Side-chain substitutions in a minibinder for a recombinase domain

The starting design was a 94-residue minibinder that laid three helices against a resolvase/invertase-type recombinase catalytic domain-containing protein.

Target: MEGCIMERNERKPLRVAVYCRLARADGENIVLDAQREKLRVYAKEQGYAIVAEITEISSGLSLNRPGIRELCGLAHRRAMDAVLTVNLSRLGRNTGDVLHLVGKLKKQRVTIHTLQGNPLPAYRQIVRAMGHIKE

Starting binder: SRAARRRLRRQERKLRQNARKAKRHMAAVEALRSGKTTMSQEELDELRKERNDLFEDVEYDFDNAVPEIQKLLNIILQLLMHLFQFIKEQKAAQ

Modelled complex:
């Protein structure tokens, strides 16, 4: 059992859960659908296998919400290798919650892949970058 | 095209508005960090609410923006994530 999983992971496409979130519904779900489509295109380009597509309307103020519980369930069951989302802010509204979730998933061998952005930089680095945004 | 340039100018104008609001919130947090001022639980709640509203507006703009503007809006989102975490920590410390 153990050897089969390890031997297969090196040659199989990554199994990804696509995660989309919007704080406010737009009536026709155009923006959520666009998020989903961007992620599907990216997954195809990378050769990823999409095993779940999770969408939700939520403020992101709390990690205690259906979409995050579904991600955690997939991770617990070893049903995915990575979460694919547009940027880290989709996972949560504050640094502490997002880093906690990332660490929890990492313990279960699940990584986070984003279309936009690097690992969340330190506060000083963000402040410096803000100075480059002209009025 | 003419329409594309108008869309870009509108998005740039909105970006600058969002950046100004974010910089004002950043200035408030810097005053707290430096010990220049203190805030009550009510004042911290008001600051958090204002930043929550801005965060949602910036997220919406991000989802509708061209790639160049998206990169800059993502910087604003990252700033707001840090500011929200700091305010959360300040409320817990009281």
């Amino acid at each position: 059992m153990e050897g089969c999983i390890m031997e297969r992971n090196e040659r199989k496409p990554l199994r990804v859960a696509v995660y989309c979130r919007l704080a406010r519904a737009d009536g026709e779900n155009i923006v959520l659908d666009a998020q989903r489509e961007k992620l599907r295109v990216y997954a195809k380009e990378q050769g990823y296998a999409i095993v779940a597509e999770i969408t939700e309307i939520s403020s992101g103020l709390s990690l205690n919400r259906p979409g995050i519980r579904e991600l955690c369930g997939l991770a617990h069951r070893r049903a995915m290798d990575a979460v694919l989302t547009v940027n880290l802010s989709r996972l949560g509204r504050n640094t502490g919650d997002v880093l906690h979730l990332v660490g929890k998933l990492k313990k279960q061998r699940v990584t986070i892949h984003t279309l936009q952005g690097n690992p969340l930089p330190a506060y000083r680095q963000i402040v410096r970058a803000m100075g480059h945004i002209k009025e | 095209s003419r329409a594309a340039r108008r869309r870009l100018r509108r998005q740039e104008r909105k970006l600058r508005q969002n950046a100004r609001k974010a910089k004002r919130h950043m200035a408030a947090v810097e005053a707290l960090r430096s010990g220049k001022t203190t805030m009550s639980q009510e004042e911290l709640d008001e600051l958090r609410k204002e930043r929550n509203d801005l965060f949602e507006d910036v997220e919406y703009d991000f989802d509708n923006a061209v790639p160049e503007i998206q990169k800059l809006l993502n910087i604003i989102l990252q700033l707001l994530m840090h500011l929200f975490q700091f305010i959360k920590e300040q409320k817990a410390a009281q």

Binder helix 1 lay along the target's Y123 to E135 stretch. Helix 2 paired its acidic residues with target R21, R24, R90 and R93. Helix 3 covered the nonpolar target residues L120, I126 and M130 and reached the region around T95. All structures and binding effects here were computed and would need experiments to confirm them. Each round made substitutions in the current lead, the best binder so far, and was judged against it.

Round 1 tried H82P, and predicted affinity fell sharply. In helix 3, the histidine had touched target T95, A122 and Y123 and made hydrogen bonds to T95 and the P121 backbone. Proline touched only target I126, and helix 1 lost contacts too. Lacking a backbone NH, proline probably also strained the helix.

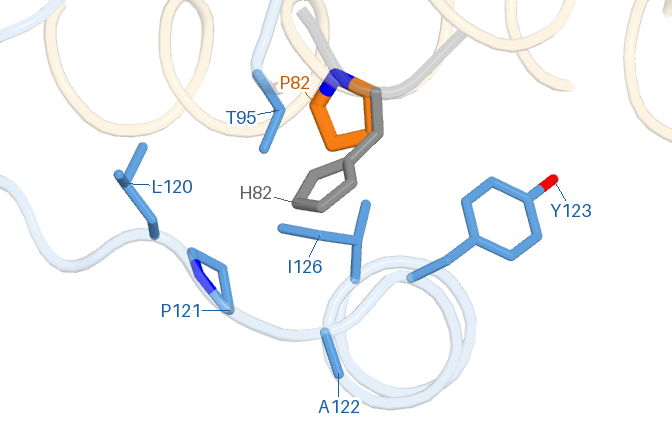
H82P near target T95, P121, Y123 and I126, with the old side chain gray, the new one orange and target residues blue. Only one of the repeated predictions is pictured each time, with dashes for its possible hydrogen bonds; the text follows the consensus of the predictions, so the two can differ.

In round 2, binding was evaluated for K88R, which was predicted to help. Both side chains formed a salt bridge from helix 3 to target D97, and binder M81 gained a contact with target L88. Arginine can meet a carboxylate with two hydrogen bonds, a possible advantage, though the contacts changed little. This variant became the current lead.

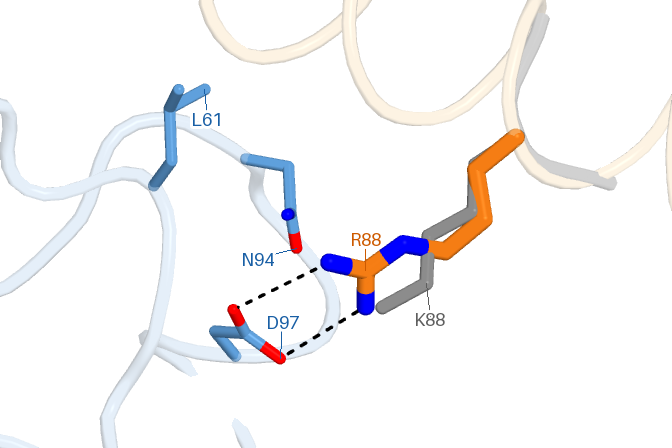
K88R with target L61, N94 and D97.

Round 3, Q78L+M81N, seemed to hurt modelled binding badly. Leucine at 78 kept target I126 but traded L120 and P121 for Y123. The methionine had nestled among target L88, V98 and L120, whereas the shorter, polar asparagine left them and hydrogen-bonded to G92 and T95. The binder also shifted. Lost nonpolar packing was a plausible cause, but the two substitutions could not be separated.

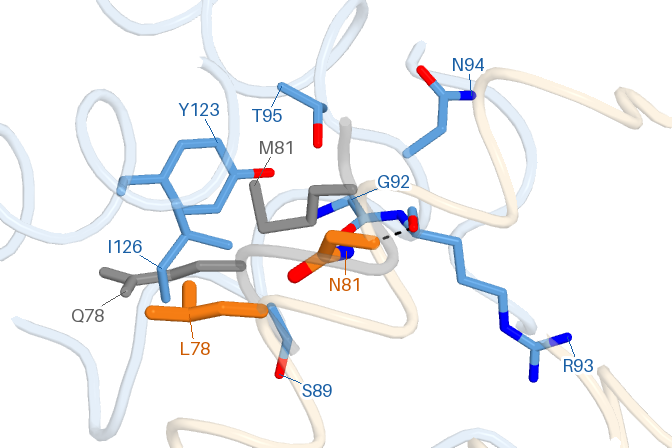
Q78L+M81N with target G92, R93, T95, Y123 and I126.

In round 4, A22V+E59L fell far short of the current lead in predicted binding, and no reliable bound structure emerged. A22 in helix 1 had only grazed target M130. E59 in helix 2 had formed a salt bridge with target R21 and a hydrogen bond with S89. Leucine can make neither, which may have mattered, although valine could have contributed.

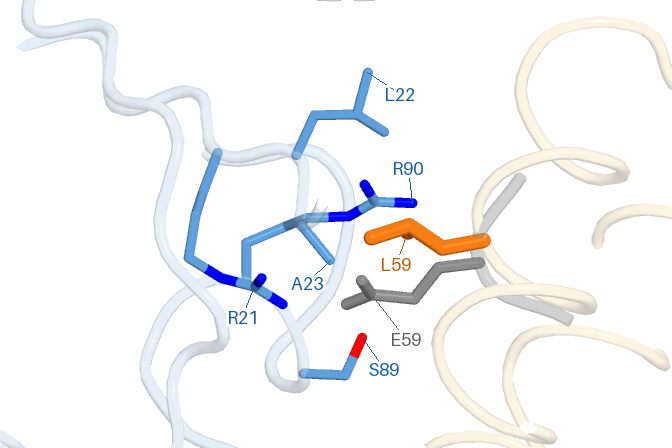
E59L laid onto the earlier design's pose, with target R21, S89 and R90.

For D63Q+F84L in round 5, predicted affinity dropped steeply. Glutamine in helix 2 still touched target V31 but lost the aspartate's salt bridge to R90 and hydrogen bond to Q35. Leucine in helix 3 kept target N94 but not L61 or R93. Binder R51 also came near target R93, gaining a hydrogen bond but bringing like charges together. The lost charge, the lost ring or both could have been responsible.

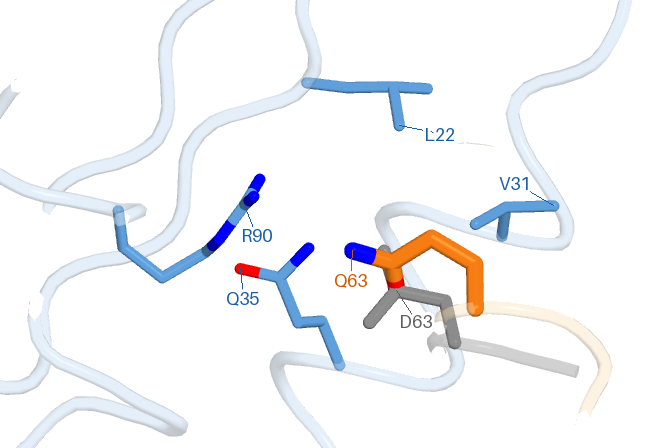
D63Q with target L22, V31, Q35 and R90.

Round 6 evaluated Q78L alone, which greatly hurt computed binding. The glutamine had rested against target L120, P121 and I126, and the variant could not be placed with confidence. Those nonpolar neighbors should suit leucine, so the contacts did not explain the result.

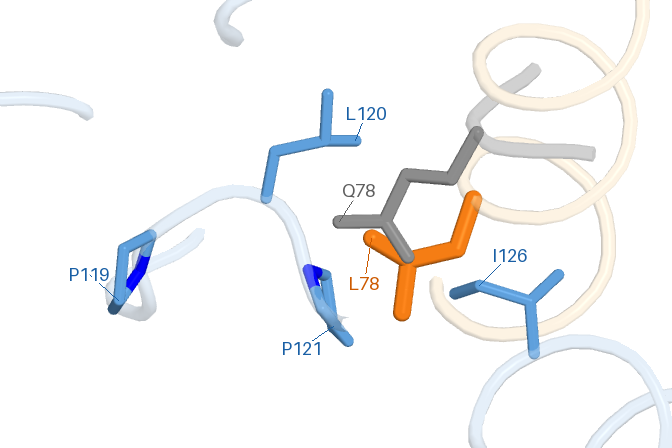
Q78L laid onto the earlier design's pose, with target L120, P121 and I126.

Round 7 brought N64E+F86L, which seemed very harmful to predicted binding and left the binder's position uncertain. N64 in helix 2 had just brushed target V31, while F86 in helix 3 had leaned on target Y123. Losing that aromatic pairing may have been costly, but the added charge was not tested separately.

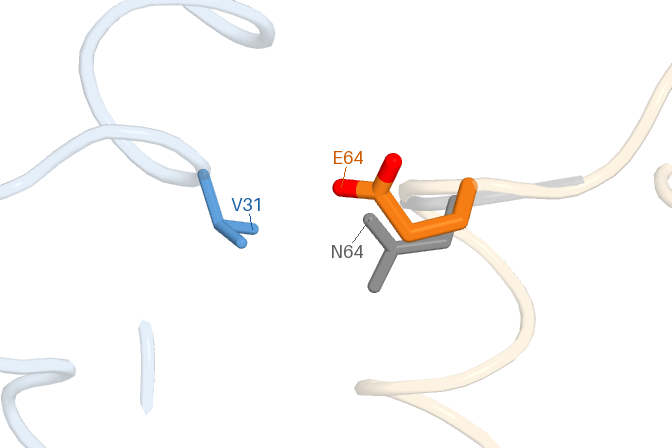
N64E laid onto the earlier design's pose, with target V31.

In round 8, Y60I underperformed the current lead by a wide predicted margin, with no dependable binding mode. The tyrosine had no consistent target contact, so the interface offered no explanation. A beta-branched side chain might have unsettled helix 2.

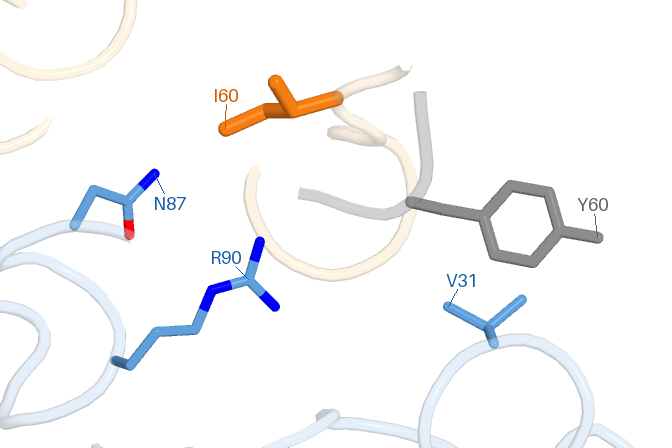
Y60I laid onto the earlier design's pose, with target V31, N87 and R90.

With H82M+F86T in round 9, predicted affinity went down. Methionine still touched target T95 and Y123 but lost A122 and the hydrogen bond to the P121 backbone. Threonine lost the phenylalanine's contact with target Y123. Both replacements for H82 had now removed that hydrogen bond, and both for F86 the ring, suggesting that these features mattered without isolating either.

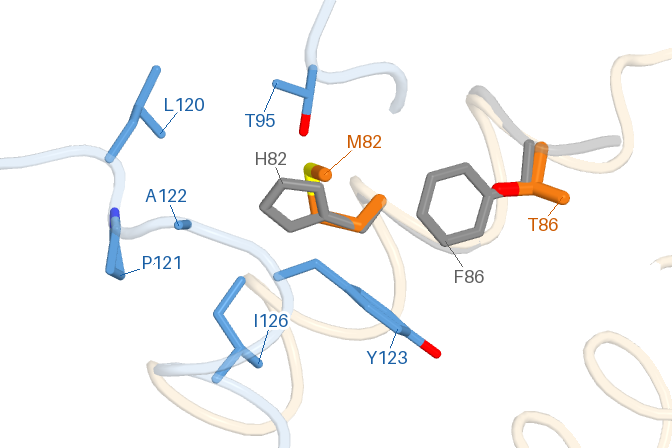
H82M+F86T with target T95, P121, A122 and Y123.

Round 10 evaluated K23L+L79Q, which severely hurt modelled binding. From helix 1, the lysine had hydrogen-bonded to the backbone of target M130 and I133 and paired with E135; leucine merely touched M130. In helix 3, glutamine kept target I126 but lost Y123 and M130, and binder E30 lost its hydrogen bond to target Y123. Each substitution appeared mismatched, one removing a well-paired charge and the other putting an amide against nonpolar surface.

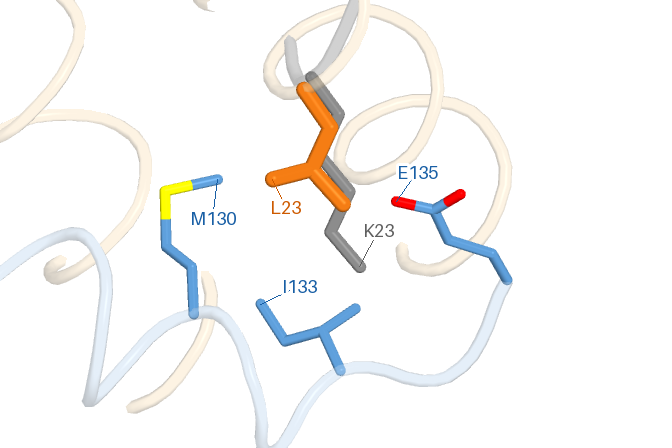
K23L with target M130, I133 and E135.

Round 11, I75S, seemed to hurt predicted binding. The isoleucine in helix 3 had sat against target A129, M130 and I133, while serine only skimmed I126 and A129. The salt bridge from binder K23 to target E135 also disappeared. Serine was probably too small and polar to cover this patch.

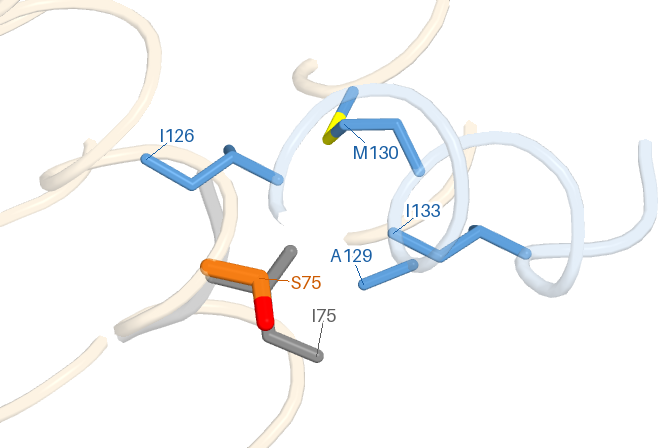
I75S with target I126, A129, M130 and I133.

In round 12, R48E+L72Q roughly matched the current lead in computed binding and was not kept. Position 48 in helix 2 had no lasting target contact with either charge. Glutamine at 72 in helix 3 touched target I133 as leucine had, and binder I76 now reached it too. This contact apparently tolerated a polar side chain.

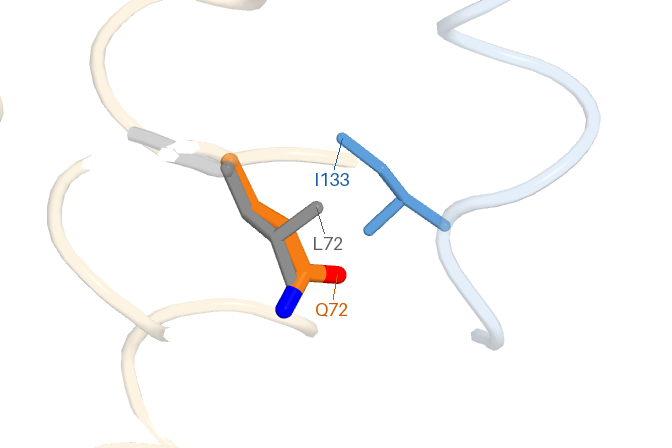
L72Q with target I133.

For N52Y in round 13, predicted affinity plunged, and no trustworthy complex was obtained. The asparagine in helix 2 had hydrogen-bonded to target R93. The much larger tyrosine may have broken that bond or crowded the target loop.

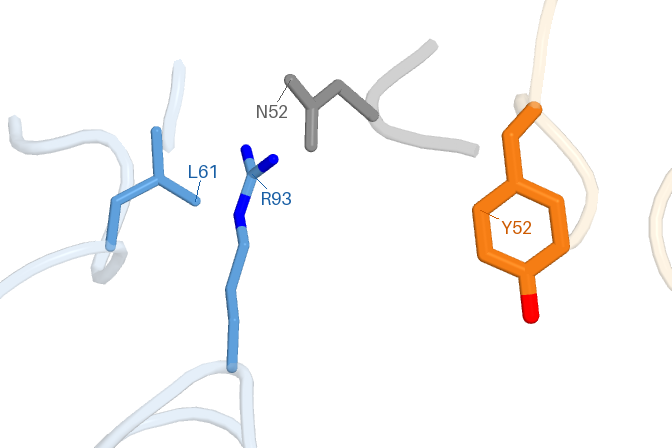
N52Y laid onto the earlier design's pose, with target L61 and R93.

Round 14 evaluated R51N+L72K, which helped predicted binding. Lysine kept the contact with target I133, presumably through its hydrocarbon stem. Asparagine lightly touched target T95, where the arginine had made no stable contact. Nearby, binder N52 gained a hydrogen bond to target T95 and binder F55 gained target N94 and T95, although the salt bridge from binder E56 to target R93 and two packing contacts were lost. Removing a positive charge may have let helix 2 settle against this arginine-rich region, but neither substitution was tested alone. Both passed into the current lead.

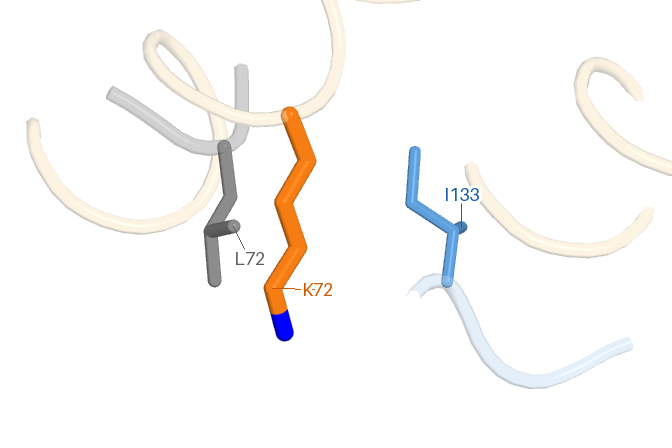
L72K with target I133.

Round 15, K71Y, seemed about neutral for modelled binding and was not adopted. Both side chains only grazed target Q116 from helix 3, so the ring probably had little to pack against. Binder N74 gained a hydrogen bond to target Q116, without evident benefit.

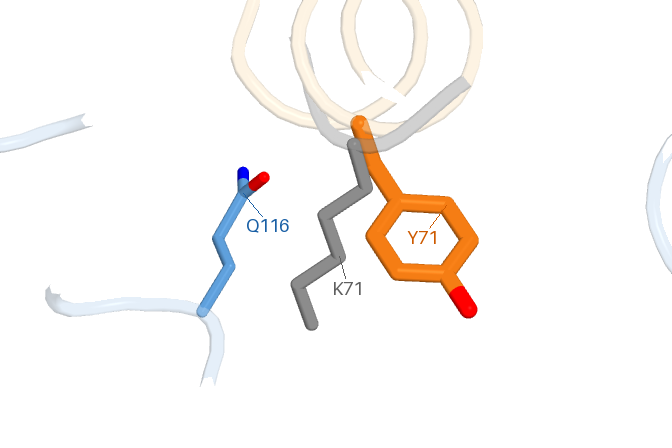
K71Y with target Q116.

In round 16, E59D+Q78L stood about level with the current lead in predicted binding and was not kept. Aspartate preserved the glutamate's salt bridges to target R21, R90 and R93 and added a hydrogen bond to S89. Leucine kept target L120, P121 and I126 but lost the backbone hydrogen bonds that glutamine now made to N118 and P119. Q78L had fared far worse earlier, so its effect apparently depended on the surrounding sequence.

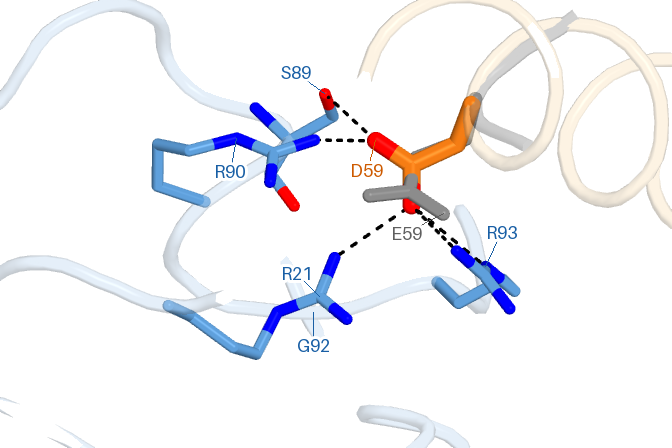
E59D with target R21, S89, R90 and R93.

The best design was therefore that of round 14, carrying R51N+L72K+K88R. Its interface was modelled with confidence, and its predicted binding was far better than at the start.

Final binder: SRAARRRLRRQERKLRQNARKAKRHMAAVEALRSGKTTMSQEELDELRKENNDLFEDVEYDFDNAVPEIQKKLNIILQLLMHLFQFIREQKAAQ

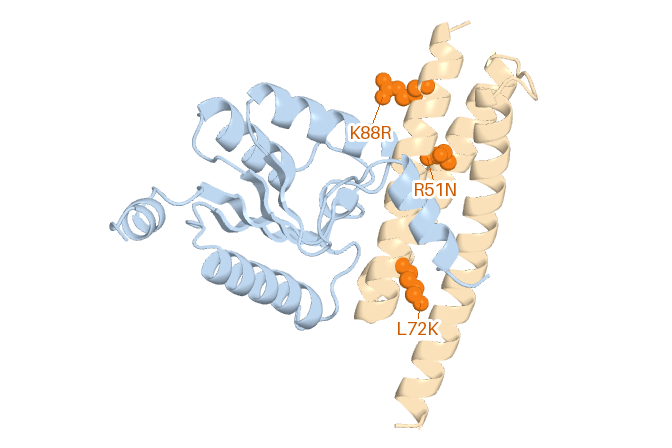
The final complex, with the target pale blue, the binder pale orange and side chains differing from the start as orange spheres.

Overall, the predictions favored sizeable nonpolar side chains at binder positions 75 and 79, against target I126, A129, M130 and I133, and at 81, against target L88, V98 and L120. They favored acids at binder 59 and 63 facing the target's arginines, with either length apparently workable at 59. Binder K23 supplied a positive charge for target E135, H82 a hydrogen bond to the target P121 backbone, and N52 a small amide beside target T95. Aromatic rings stayed at binder 55, 84 and 86. Several of these preferences rested on paired substitutions, and 55 was never varied. Arginine beat lysine at 88, although its salt bridge was absent from the final model, while 48, 71 and 72 accepted change.

The predictions argued against proline at binder 82, bulk at 52, isoleucine at 60, polar residues on the nonpolar patches, and removing the charges that paired with the target.